Target, a DsrE/DsrF/TusD sulfur relay family protein from Campylobacter concisus: MKKFLFIFTNQPYGGTDNAYNALRLARALKEKGEEVRIFLMNDAVDLARNSTKKPENYDVDLVVMLKELHAGGVMLKVCGSCQTRCGLHVGEPYFEAEVKGSMDILSEWVRECDQVMTF

Starting minibinder, 71 residues: SEALINKFVNSMDDDRAFESAIADLLIYNGERGLRHFDADIFNVLFDLAARGRKAEARQTLRDFMFYNFGQ

Predicted structure:
Amino acid sequence: MKKFLFIFTNQPYGGTDNAYNALRLARALKEKGEEVRIFLMNDAVDLARNSTKKPENYDVDLVVMLKELHAGGVMLKVCGSCQTRCGLHVGEPYFEAEVKGSMDILSEWVRECDQVMTF
Amino acid sequence: SEALINKFVNSMDDDRAFESAIADLLIYNGERGLRHFDADIFNVLFDLAARGRKAEARQTLRDFMFYNFGQ
């Protein structure tokens, strides 16, 4: 079993499928029995906010997709200091308080994981 | 290897099979010691698959494998 770290740094609905592609790769790795960890930082923290709404032209709710992966056993942490500084929904709560993370957690996960991918 | 590339290209018409093939590529790369990379290659491959561009996806994957593993 390999450990895969996904670091999300970009706005979820920022004009590309970046977050969607990352999430469906994370799902595929989890389905193959690999350990998957997701760390959200910068503007990507909006993925952990219920206030982030799917735009009309997009056919996937990325917040819902992330919640389902997390409920299914994907480890999730979200930069705590970014909550009041980053994204389109600055100051809005994360959908679960226990996902608040830190740079110490990120540093630990970078050292522990076999693959690190930045989106 | 060409077998992995053929599996990849043959799965492009089924989104879940394609996701599975990319995950196999990530597992294969981890076994070869590639620890960190920018995920842009997978965004390109997903876009090519969505557009049905099999020959381009095959060449893109061959170039990626050659650059990273000499294959």

The site spans a helical face of the target, including Arg24, Leu25, Ala28 and Lys32, and neighbouring strands carrying Phe4 and Gln115 to Phe119. All structures and outcomes here come from computational prediction, not measurement. Each variant is made from, and compared with, the best design so far, called the reference.

## Position 16

Problem: What follows from changing binder arginine 16 to aspartate?

Solution: The variant ranks worse. Arg16 forms a salt bridge with target Glu31 and lies against target Arg27. The aspartate variant cannot be placed reliably, so repulsion from Glu31 is only a possible cause.

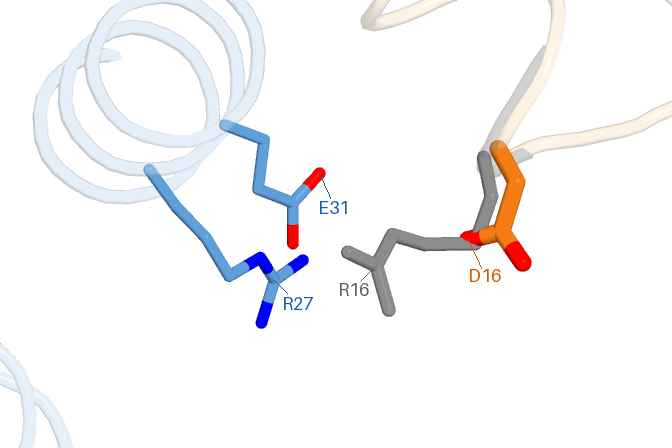
Arginine 16 (gray) to aspartate (orange), with target Arg27 and Glu31 (blue). Here and below, any dashes link polar atoms that lie close in one sampled model; the text follows the consensus of the predictions, so the two can differ.

## Position 23

Problem: How does binder alanine 23 to glutamate fare?

Solution: The modelled interface deteriorates sharply. Ala23, in the binder's second helix, nestles against target Ala28, Leu29 and Lys32. Glutamate's contacts are uncertain, but it probably needs more room than this spot offers.

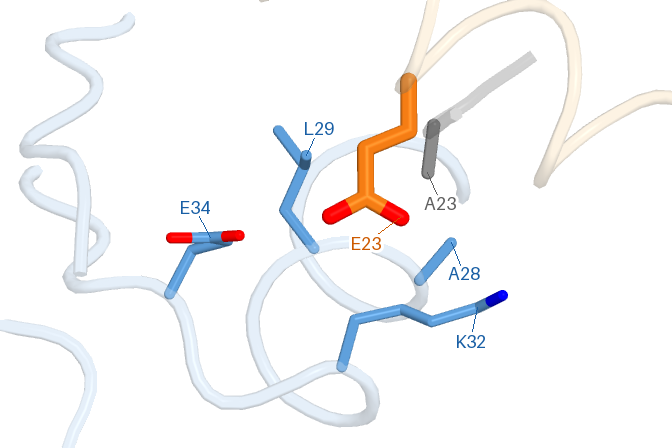
Alanine 23 to glutamate, with target Ala28, Leu29 and Lys32.

## Positions 26 and 37

Problem: What about changing binder leucine 26 and phenylalanine 37 both to isoleucine?

Solution: The pair ranks far better and becomes the reference. In the second helix, Ile26 keeps leucine's contacts with target Leu25 and Met117, adding Phe4, Leu29 and a backbone hydrogen bond to Gln115. On the binder's strand, residue 37 leaves target Met117 but extends its backbone pairing from Val116 to Thr118. Fuller packing and pairing may both contribute, and neither change can be credited alone.

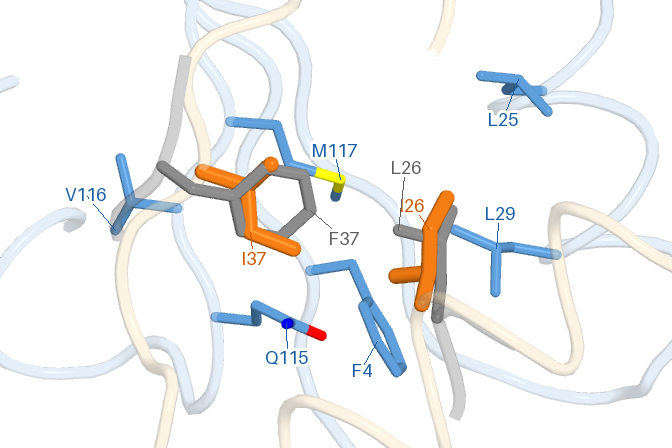
Leucine 26 and phenylalanine 37 to isoleucine, with target Phe4, Leu29, Val116 and Met117.

## Position 39

Problem: What does binder alanine 39 to glycine do?

Solution: It is expected to help, and is kept. This third-helix residue loses contact with target Phe119 but retains its backbone hydrogen bond to Thr118, while binder Ile37 now reaches target Met117. Removing the methyl group may let the neighbouring strand settle.

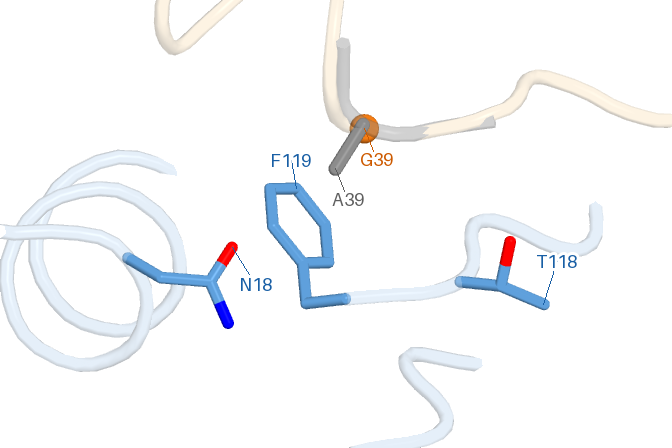
Alanine 39 to glycine, with target Thr118 and Phe119.

## Positions 20 and 23

Problem: How do binder serine 20 to tyrosine and alanine 23 to glutamine fare together?

Solution: They rank far worse. Tyr20 trades a hydrogen bond to target Lys32 for one to Glu31, and rests against Ala28 and Lys32. Binder Gln23 loses target Ala28, and binder Ile27 loses target Leu29. Crowding at 23 is again plausible, though tyrosine may share the blame.

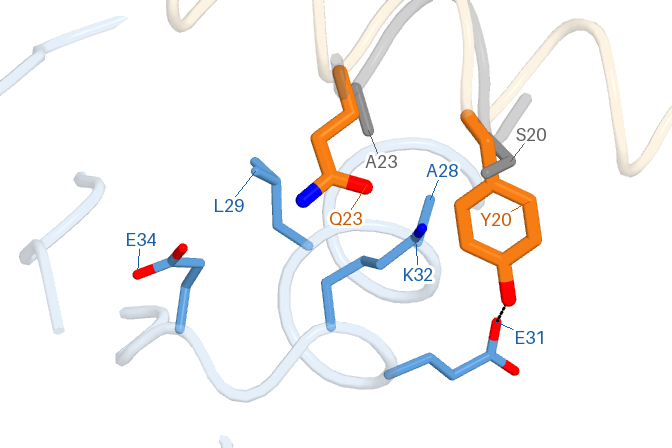
Serine 20 to tyrosine and alanine 23 to glutamine, with target Ala28, Leu29, Glu31 and Lys32.

## Position 46

Problem: What comes of binder phenylalanine 46 to aspartate?

Solution: It is expected to hurt greatly. From the third helix, Phe46 covers target Asn21, Arg24 and Leu25. Aspartate gains a salt bridge with Arg24, but loses Leu25 and approaches the target's negative Asp17. The ion pair apparently cannot replace nonpolar packing.

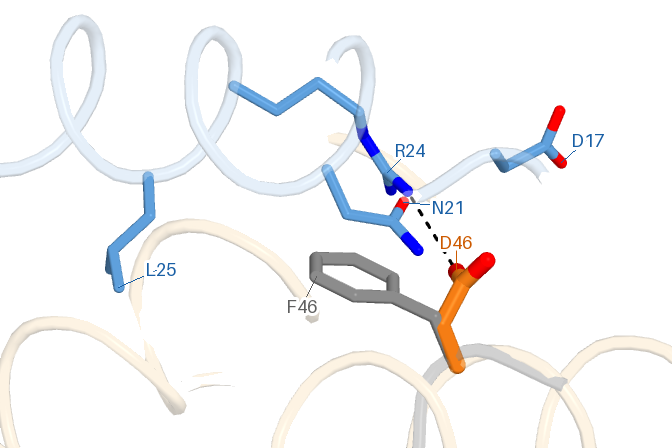
Phenylalanine 46 to aspartate, with target Asp17, Asn21, Arg24 and Leu25.

## Position 30

Problem: How does binder glycine 30 to alanine compare?

Solution: The modelled interface improves, giving a new reference. Glycine only grazes target Gln115, whereas alanine packs against it and Phe4, although binder Ile26 loses its hydrogen bond to Gln115. The methyl group probably fills a gap and may steady the second helix.

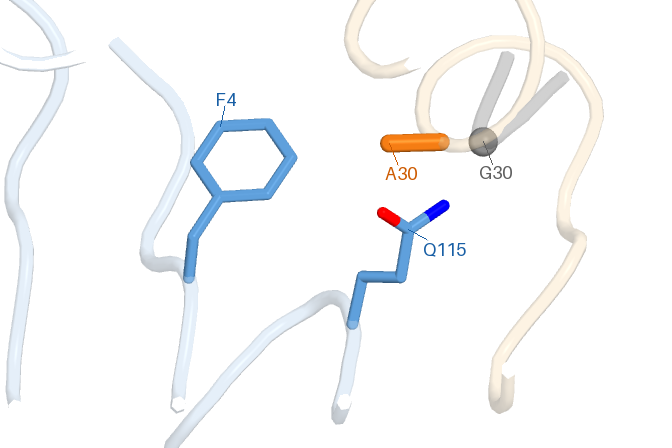
Glycine 30 to alanine, with target Phe4 and Gln115.

## Position 20

Problem: What about binder serine 20 to aspartate?

Solution: The ranking hardly moves, so serine stays. A salt bridge replaces the hydrogen bond to target Lys32, which now also has binder Lys7 nearby. Either small polar partner seems adequate.

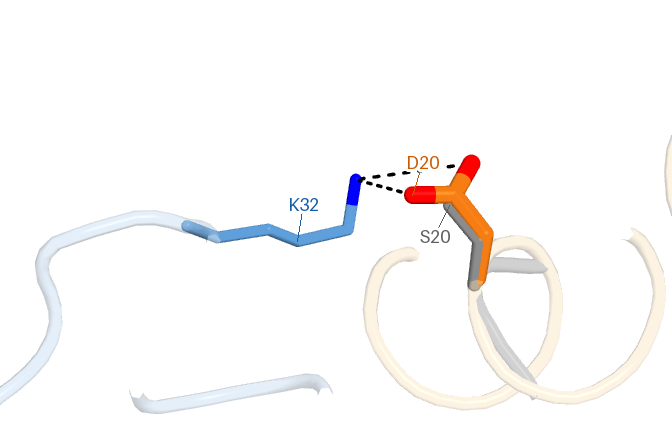
Serine 20 to aspartate, with target Lys32.

## Position 27

Problem: What does binder isoleucine 27 to valine do?

Solution: It ranks about level and is not kept. The shorter side chain retains target Phe4 and Glu34 but loses Leu29 and Lys32, suggesting those contacts are dispensable at this second-helix position.

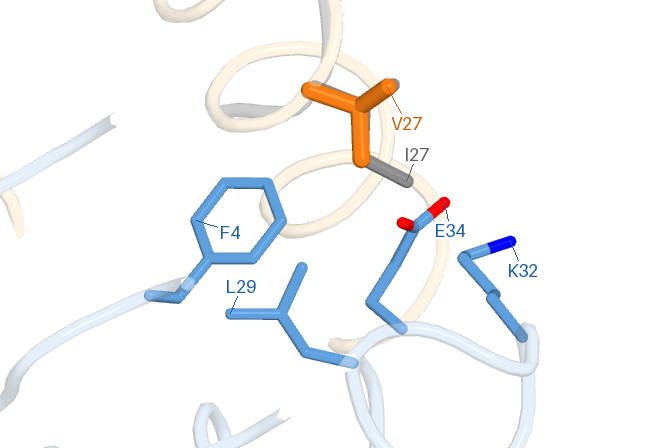
Isoleucine 27 to valine, with target Phe4, Leu29, Lys32 and Glu34.

## Position 19

Problem: How does binder glutamate 19 to lysine fare?

Solution: The modelled interface deteriorates severely. From the second helix, Glu19 forms salt bridges with target Arg24 and Arg27. Lysine still touches Arg24 but cannot pair with these positive residues, which likely explains the loss.

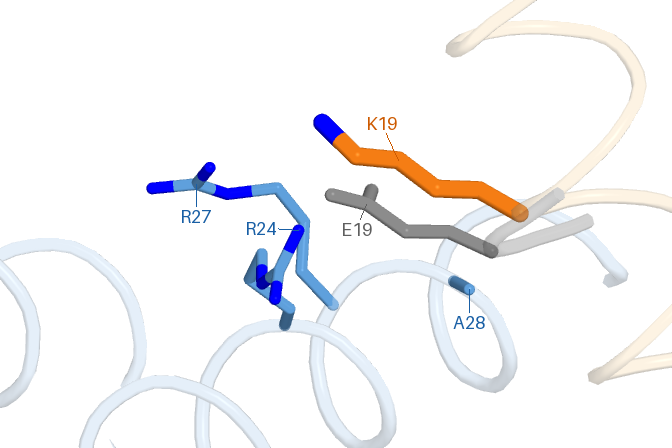
Glutamate 19 to lysine, with target Arg24 and Arg27.

## Position 35

Problem: What follows from binder arginine 35 to tyrosine?

Solution: Little difference is predicted, and arginine stays. Both loop residues pair with the backbone of target Val116. Tyrosine adds packing on target Val110 and Asp114 to Val116, plus hydrogen bonds, while binder Ile26 loses target Leu25. Extra contacts need not raise the ranking.

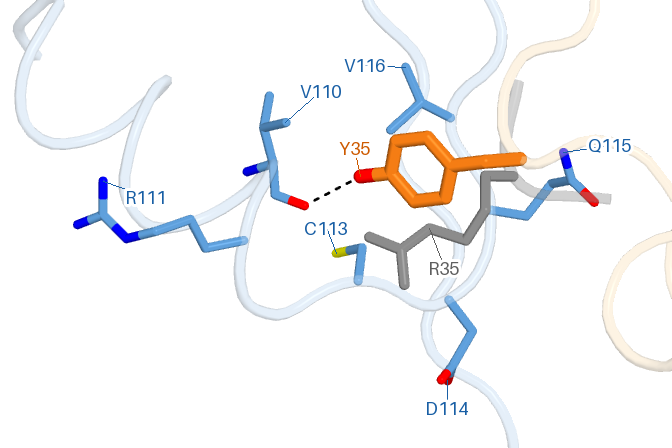
Arginine 35 to tyrosine, with target Val110, Asp114, Gln115 and Val116.

## Position 46 again

Problem: What about binder phenylalanine 46 to valine?

Solution: This ranks worse. Valine keeps target Asn21 and Arg24 but seems too short to reach Leu25. Binder Ile22 also loses Leu25, and binder Phe42 shifts from target Met117 and Phe119 to Asn21.

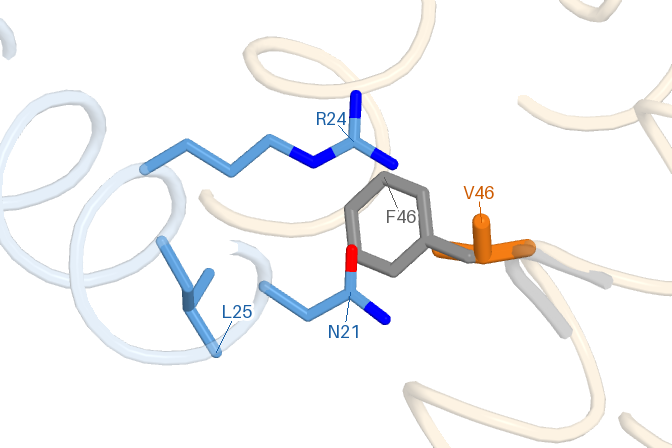
Phenylalanine 46 to valine, with target Asn21, Arg24 and Leu25.

## Another ring at 46

Problem: How does binder phenylalanine 46 to tyrosine compare?

Solution: It is expected to hurt. Tyrosine touches the same target residues, so the contacts do not explain the result. Its polar hydroxyl may be poorly accommodated.

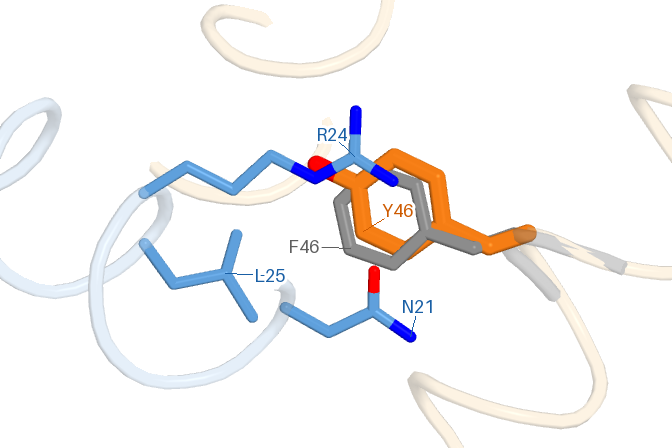
Phenylalanine 46 to tyrosine, with target Asn21, Arg24 and Leu25.

## Position 29

Problem: What comes of binder asparagine 29 to serine?

Solution: The variant ranks better and becomes the reference. Asparagine, in the second helix, scarcely meets target Gln115. Serine forms a hydrogen bond with it, perhaps because the shorter side chain places its polar group more suitably.

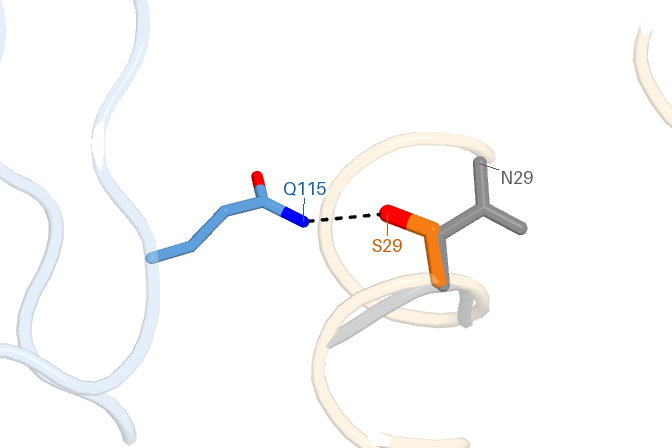
Asparagine 29 to serine, with target Gln115.

## Position 16 again

Problem: What does binder arginine 16 to lysine do?

Solution: The ranking holds steady, and the reference stands. Lysine preserves the positive charge, the salt bridge with target Glu31 and the proximity to Arg27. Binder Ser29 loses its hydrogen bond to target Gln115, so that bond may not fully explain serine's benefit.

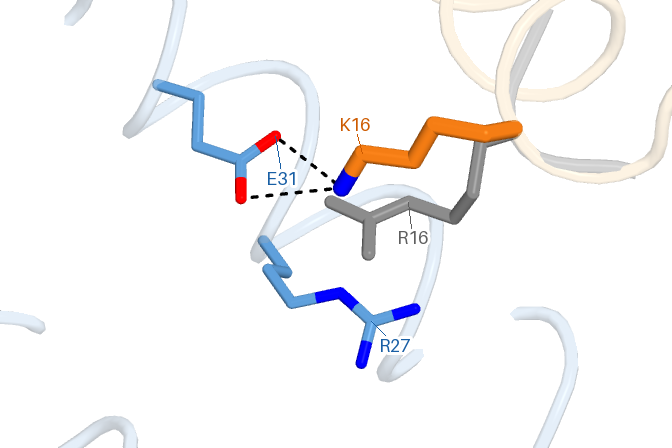
Arginine 16 to lysine, with target Arg27 and Glu31.

## A ring at 16

Problem: How does binder arginine 16 to histidine fare?

Solution: It ranks about the same and is not adopted. Histidine only brushes target Glu31, so the salt bridge appears optional. Aspartate's earlier penalty more likely reflects its negative charge.

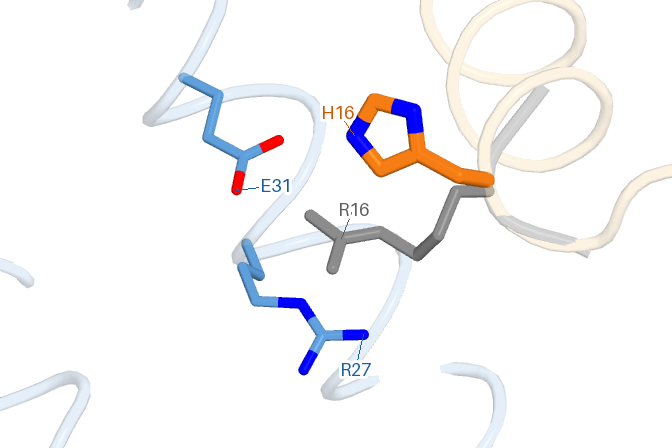
Arginine 16 to histidine, with target Arg27 and Glu31.

## What the target wants

The best design overall: SEALINKFVNSMDDDRAFESAIADLIIYSAERGLRHIDGDIFNVLFDLAARGRKAEARQTLRDFMFYNFGQ

It ranks far better than the start, with a confidently predicted interface, and carries the changes to Ile26, Ser29, Ala30, Ile37 and Gly39.

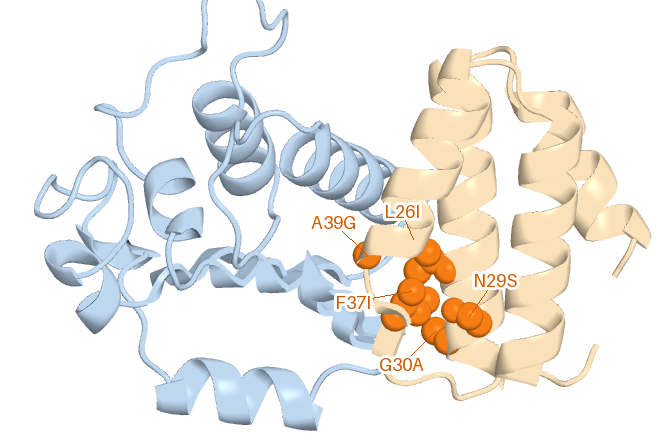
The final complex, with the target pale blue, the binder pale orange and changed side chains as orange spheres.

The predictions favor a nonpolar binder surface over target Phe4, Leu25, Leu29 and Met117, built from a small Ala23, Ile26, isoleucine or valine at 27, Ala30 and Phe46. Along the target's strand, they favor backbone pairing with Val116 and Thr118 through binder Ile37 (tested only with Ile26) and Gly39, with binder Ser29 beside target Gln115.

Binder position 19 does best with an acid facing the target's arginines, while 16, 20 and 35 tolerate some variation. The predictions argue against lysine at 19, aspartate at 16, long polar side chains at 23, and smaller or more polar replacements for Phe46.